Designing a nanobody against a Thioalkalivibrio DUF4333 protein

A surface that mixes oily and acidic side chains poses a chemical problem: a binder must cover the nonpolar parts without stranding charged groups away from water. The DUF4333 domain-containing protein from Thioalkalivibrio presents such a site, with a methionine-rich helix beside strands and loops that carry both hydrophobic residues and carboxylates. All structures and outcomes described here come from computation, and none has been measured.

The target sequence, which may be one domain of the protein, is: MKTKMMLATAGIGLLLTGCSGGPSTGDVEQALQAATDQMAQEMAQMGMPAEDVSFDVHSRNCAEVDGGRAYDCTIEATLSDGRGNTEEIADEIRMVEGSNGWRVTR

The starting nanobody is: QVQLQESGGGLVQAGGSLRLSCKASGIRKRVFFYTWYRQAPGKERELVALITALDSTSTVDSVKGRFTISRDNVQNTVYLEMNNLKPEDTAVYYCNALGFGFIENYWGQGTQVTVSS

Residues are numbered sequentially along each chain, without an antibody numbering scheme. At the start, the binder's CDR1 and CDR3 loops reach both the target's helix and its strands, while CDR2 lies against a strand and nearby loops. Each round mutates the running best, initially this starting design, and is compared with it.

Round 1 changes S to M at position 56 in CDR2, and predicted binding is reduced. The serine touches and hydrogen bonds to target E51, whereas the mutant cannot be placed on the target with confidence. Methionine has no hydroxyl to offer the carboxylate, and its length may be awkward here.

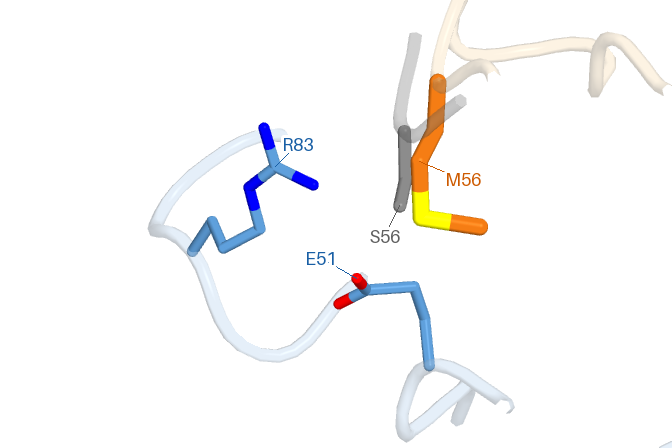
S to M at position 56 near target E51 and R83, with the old side chain gray, the new one orange and target residues blue. Here and below, any dashes link polar atoms that lie close in one sampled model; the text goes by what most predictions agree on, which may be fewer bonds.

Round 2 replaces R with D at position 28 in CDR1. Predicted binding is unchanged. Neither residue keeps a lasting contact with the target, which probably explains why even a charge reversal matters so little. The mutation is not kept.

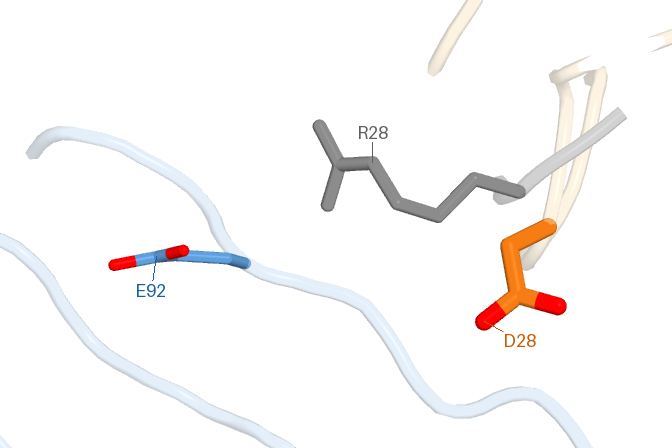
R to D at position 28, shown with target E92.

Round 3 combines R to H at position 28 with S to F at position 58 in CDR2, and the design ranks worse. No reliable complex emerges. Binder S58 had rested against target M48 and hydrogen bonded to the backbone of P49, a bond a phenyl ring cannot make. Since position 28 lacks steady contacts, position 58 is the likelier cause, though the pair does not prove it.

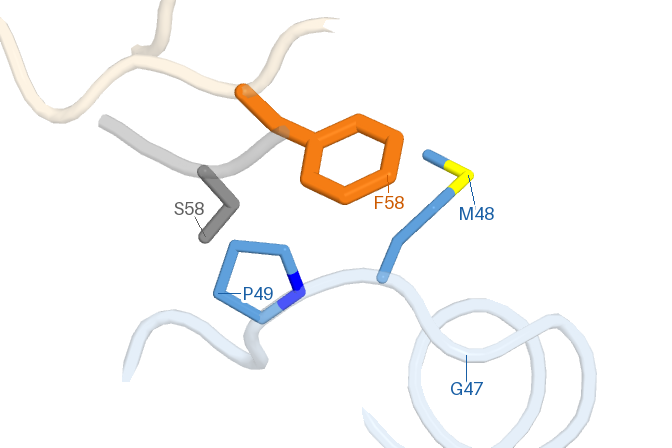
S to F at position 58 beside target G47, M48 and P49.

In round 4, F to Y at position 102 in CDR3 leaves computed binding about level. The ring stays on the target helix, keeping A35 and trading T36 for M39. This spot seems to accept a hydroxyl without rewarding it, and the phenylalanine stays.

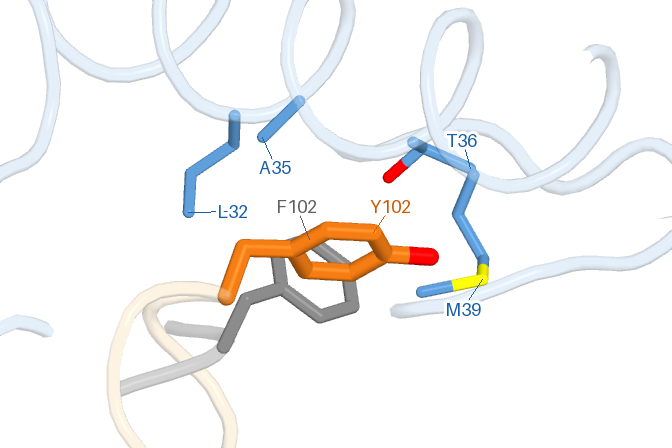
F to Y at position 102 with target L32, A35, T36 and M39.

Round 5 pairs L to M at position 54 in CDR2 with F to Y at position 100 in CDR3. Computed binding goes down, and the binding geometry becomes uncertain. Binder L54 had covered target L79, S80, D81, T86 and E87, while F100 sat among L32, F55, I75, I89 and D91. A more flexible chain at the first site or a hydroxyl in the largely oily second site could be responsible.

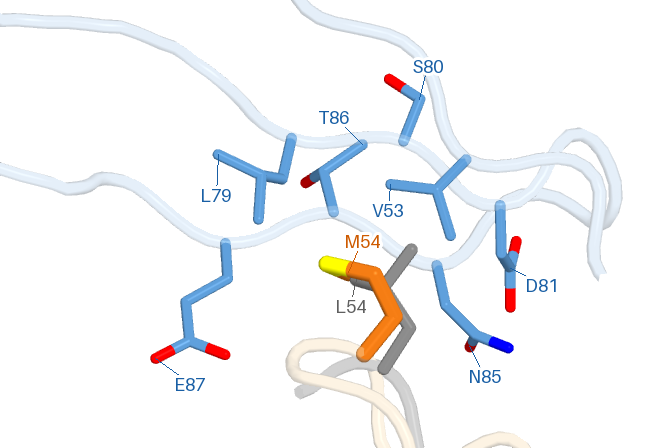
L to M at position 54 among target L79, S80, D81, T86 and E87.

Round 6 changes K to Q at position 29 in CDR1, with no real shift in predicted affinity. Glutamine keeps the contact with target D91 and adds a hydrogen bond to the backbone of E92. Small gains elsewhere, including binder L50 against target M48, bring no net benefit either. The lysine's charge appears dispensable, but the starting design remains the running best.

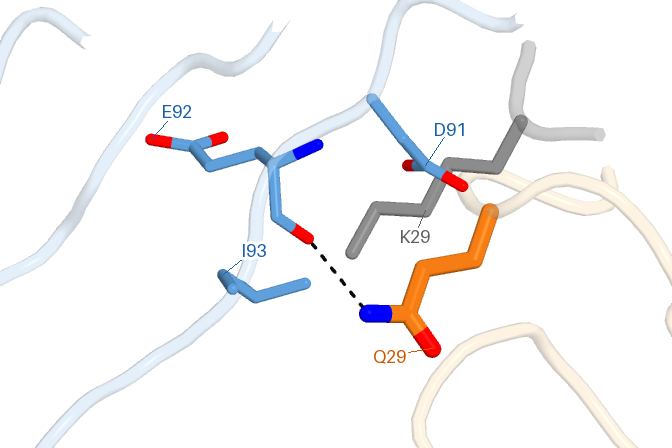
K to Q at position 29 beside target D91, E92 and I93.

Round 7 introduces A to I at position 53 in CDR2, and predicted binding is improved. Alanine only grazes target L79 and E87, while isoleucine settles against E87. Binder R30 also gains hydrogen bonds to the target's E88 backbone and to D91. The larger side chain plausibly fills spare room and steadies the neighboring loop on the strand. This design becomes the running best.

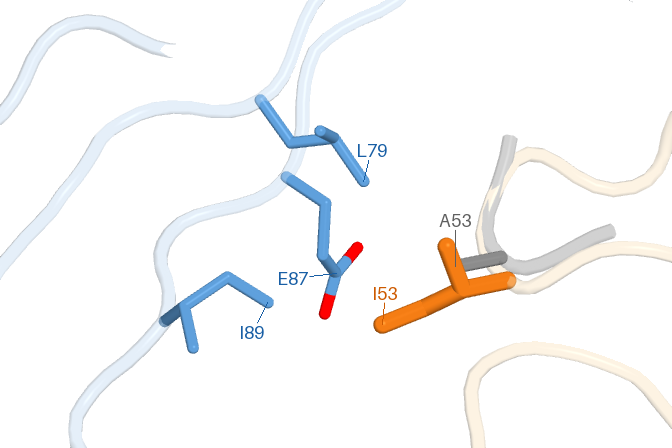
A to I at position 53 with target L79, E87 and I89.

Round 8 makes two mutations, S to V at position 58 and F to T at position 102. The design ranks far worse and has no dependable docked arrangement. Valine puts a branched, nonpolar group beside target M48, and threonine removes the ring that covered target A35 and T36. Either or both could account for the drop.

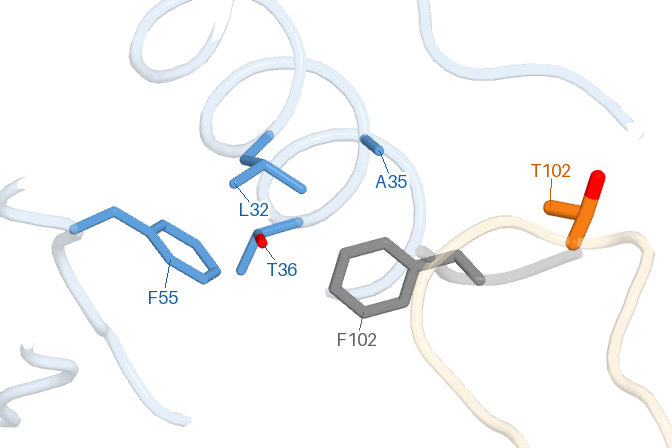
F to T at position 102, with the variant laid onto the earlier design's pose, near target L32, A35, T36 and F55.

In round 9, L to I at position 54 is predicted to weaken binding. Isoleucine retains target S80, D81 and E87 but loses L79 and T86, and binder R30 no longer packs against E87. The two residues are isomers, so shape is the likely issue: branching next to the backbone shortens the side chain's reach.

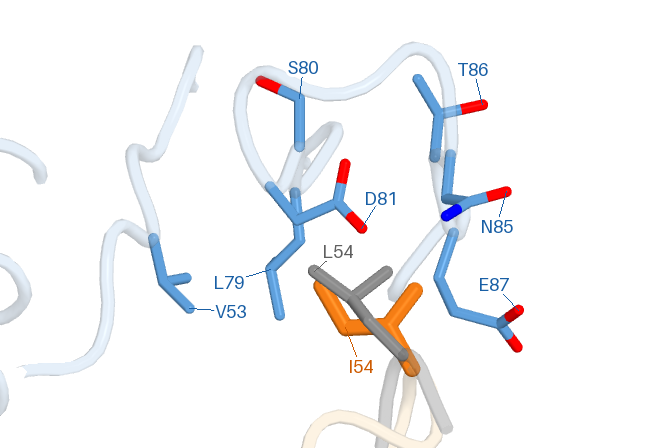
L to I at position 54 near target L79, S80, D81, T86 and E87.

Round 10 tests L to F at position 54, and the design ranks about the same. The ring keeps the leucine's partners and extends to target V53 and N85. Binder F102 picks up target M39, but R30 gives up its packing on E87 and its backbone bond to D91. Gains and losses may cancel, and leucine is retained.

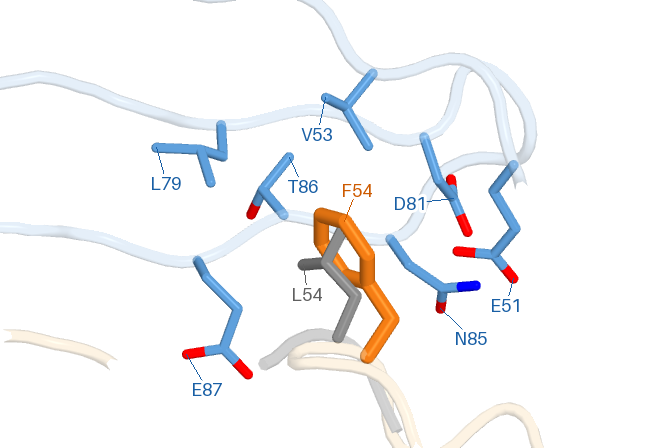
L to F at position 54 among target V53, L79, D81, N85, T86 and E87.

Round 11 changes G to H at position 101 in CDR3. Predicted affinity is lower. Glycine hardly reaches target V104, whereas histidine leans on V104 and T105. Despite that and other small gains, binder K29 loses target D91 and E92, and R30 loses its packing on E87. The added bulk may shift the binder enough to loosen CDR1.

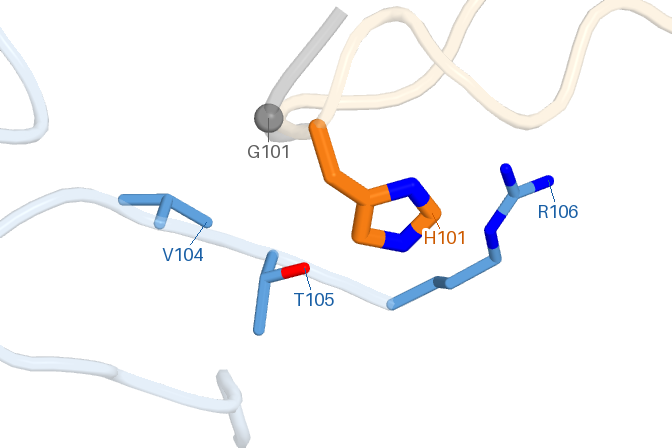
G to H at position 101, with the old binder laid onto the new pose, beside target V104, T105 and R106.

With E to D at position 104 in CDR3, round 12 leaves predicted binding unchanged. The shorter acid forms a salt bridge with target R106, which glutamate only brushed. An ion pair at the end of the target chain may gain little over contact with water, and the mutation is set aside.

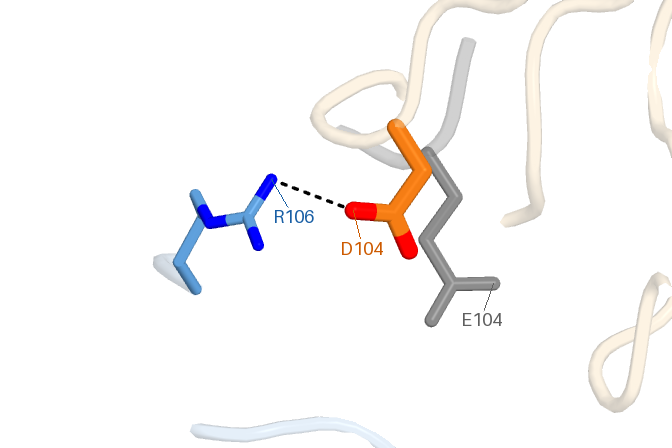
E to D at position 104 beside target R106.

Round 13 joins K to F at position 29 with S to I at position 58, and computed binding goes down sharply. The complex can no longer be modelled with confidence. Binder K29 had touched target D91 and bonded to the E92 backbone, and S58 had lain against target M48. Both polar residues become hydrophobic, and their effects cannot be separated, although this again involves a nonpolar residue at position 58.

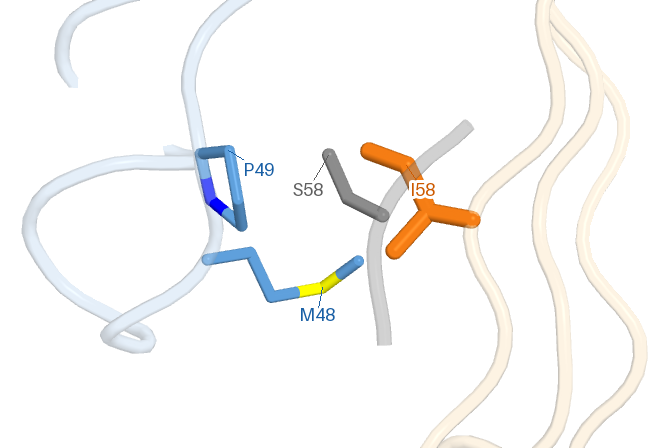
S to I at position 58 beside target M48 and P49.

Round 14 changes K to S at position 29 and R to S at position 30. The design ranks better and becomes the running best. Binder S29 makes only glancing contact with target D91. Binder S30 gives up the arginine's salt bridge to E87 and its bond to E88, but holds D91 through both backbone and hydroxyl. On the target helix, binder F32 gains M39, F33 gains M43, and F102 moves from A35 and T36 toward Q38. Short side chains may let CDR1 seat more snugly, though the credit belongs to the pair.

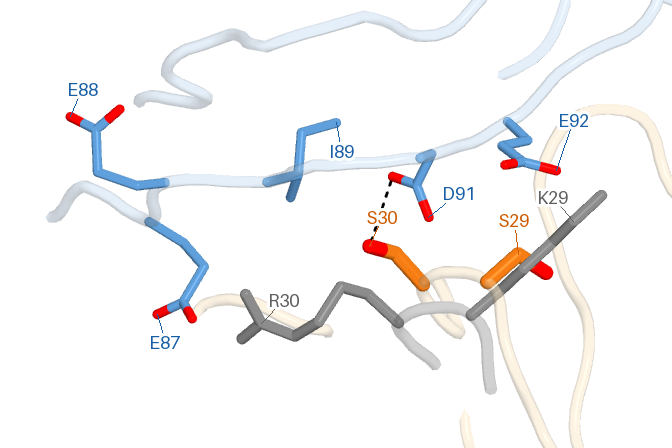
R to S at position 30 and K to S at position 29, with target E87, E88, I89, D91 and E92.

Round 15 combines T to V at position 35 in CDR1 with S to N at position 58, and predicted affinity is higher. Valine, like threonine, scarcely meets target M43. Asparagine stays on target M48 and restores the hydrogen bond to the P49 backbone that serine made in the starting design. Binder L54 gains target V53, while S56 loses its bond to E51 and F102 leaves Q38. The amide's longer reach is a plausible explanation, but valine may also contribute. Both mutations are carried forward.

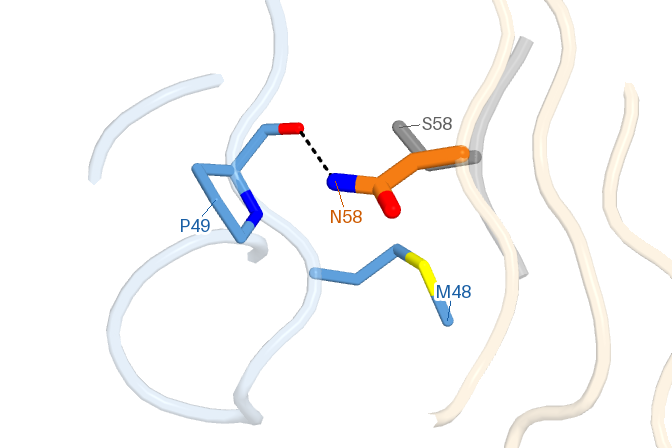
S to N at position 58 beside target M48 and P49.

In round 16, G to T at position 101 lowers computed binding. Glycine now lies lightly against target A35 and M39, whereas threonine contacts V104. Binder F33 gains target A40, but I103 loses V104 and F100 loses L79. As with histidine, a side chain here seems to disturb other contacts, perhaps because the loop needs glycine's small size or backbone freedom.

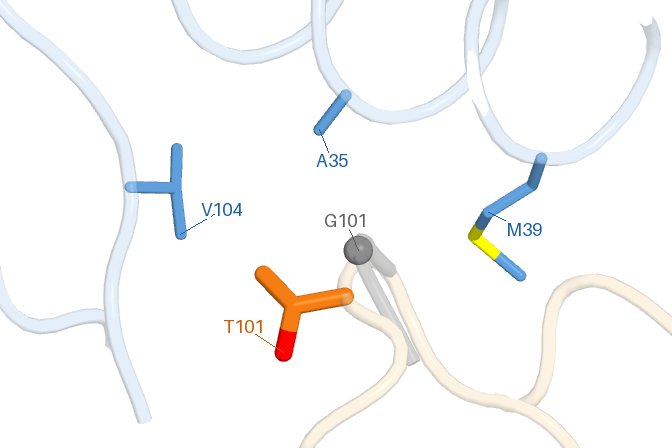
G to T at position 101 with target A35, M39 and V104.

Round 17 changes L to F at position 50 in CDR2 and L to F at position 98 in CDR3. Predicted binding is reduced. Binder F50 adds target P49 and A50 to M43 and M48, and F98 presses on M39, which leucine only skimmed. Despite further small gains, binder L54 loses target V53, F100 loses L79 and F102 loses M39. Together the rings may prop the surfaces apart.

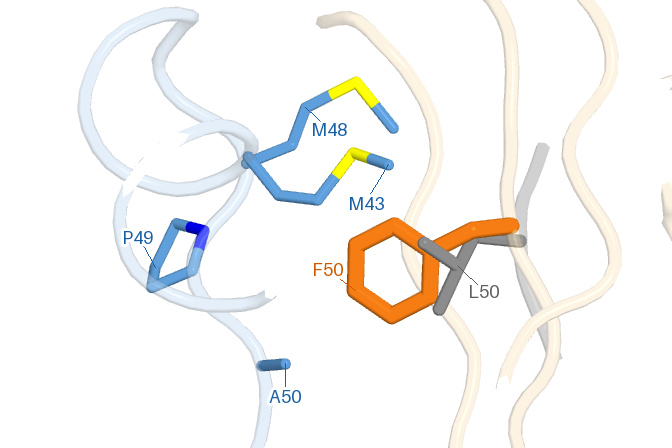
L to F at position 50 near target M43, M48, P49 and A50.

Round 18 makes F to Y at position 100 and F to Y at position 102, and the design ranks worse. Binder Y100 keeps target L32 and F55, reaches I93 and hydrogen bonds to D91, but leaves T36, L79 and I89. Binder Y102 keeps target M39 and E42 and adds a hydrogen bond to E42. Because tyrosine at 102 was neutral in an earlier design, position 100 is the stronger suspect, where a polar bond may not repay the lost hydrophobic packing.

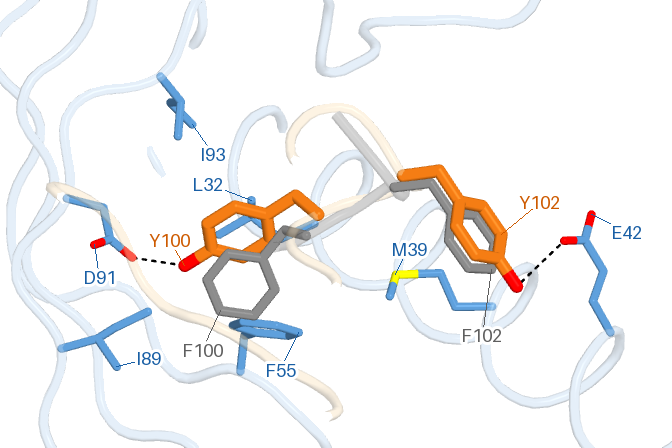
F to Y at positions 100 and 102, with target L32, M39, E42, F55, I89, D91 and I93.

The best design overall comes from round 15. It ranks far better than the start, has a confidently predicted interface, and carries S29, S30, V35, I53 and N58.

Its sequence is: QVQLQESGGGLVQAGGSLRLSCKASGIRSSVFFYVWYRQAPGKERELVALITILDSTNTVDSVKGRFTISRDNVQNTVYLEMNNLKPEDTAVYYCNALGFGFIENYWGQGTQVTVSS

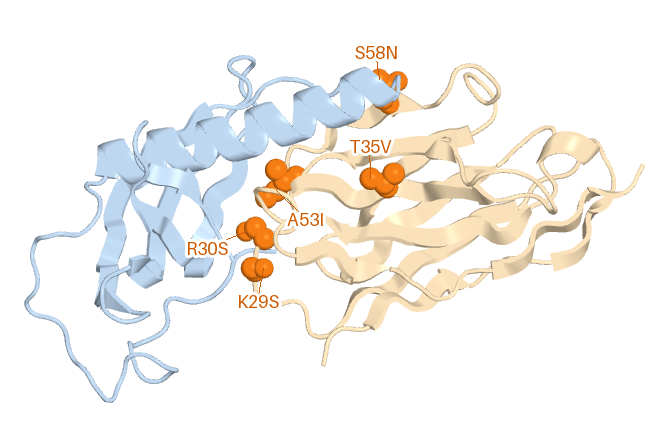
The final complex, with the target pale blue, the binder pale orange and side chains that differ from the start as orange spheres.

The predictions favor a binder with a well-fitted hydrophobic center. Binder F100 sits among target L32, T36, F55, L79 and I89, while F32, F33, L47, L50 and F102 cover the methionine-rich helix and the adjoining loop. Binder I53 and L54 pack around target E87, with leucine or phenylalanine suiting position 54, and I103 rests on target V104, T105 and R106.

At the margins, the predictions favor compact polar residues: serines at binder positions 29 and 30, the latter bonded to target D91, S56 against target E51, and N58 bonded to the target's P49 backbone. They disfavor isoleucine at 54, methionine at 56 and replacing G101 with histidine or threonine. Nonpolar residues at 58, tyrosine at 100 and phenylalanines at 50 and 98 also look unfavorable, although these appear only in paired mutations. On this target, an extra contact or salt bridge does not by itself improve predicted binding, so each must be weighed against the packing it displaces.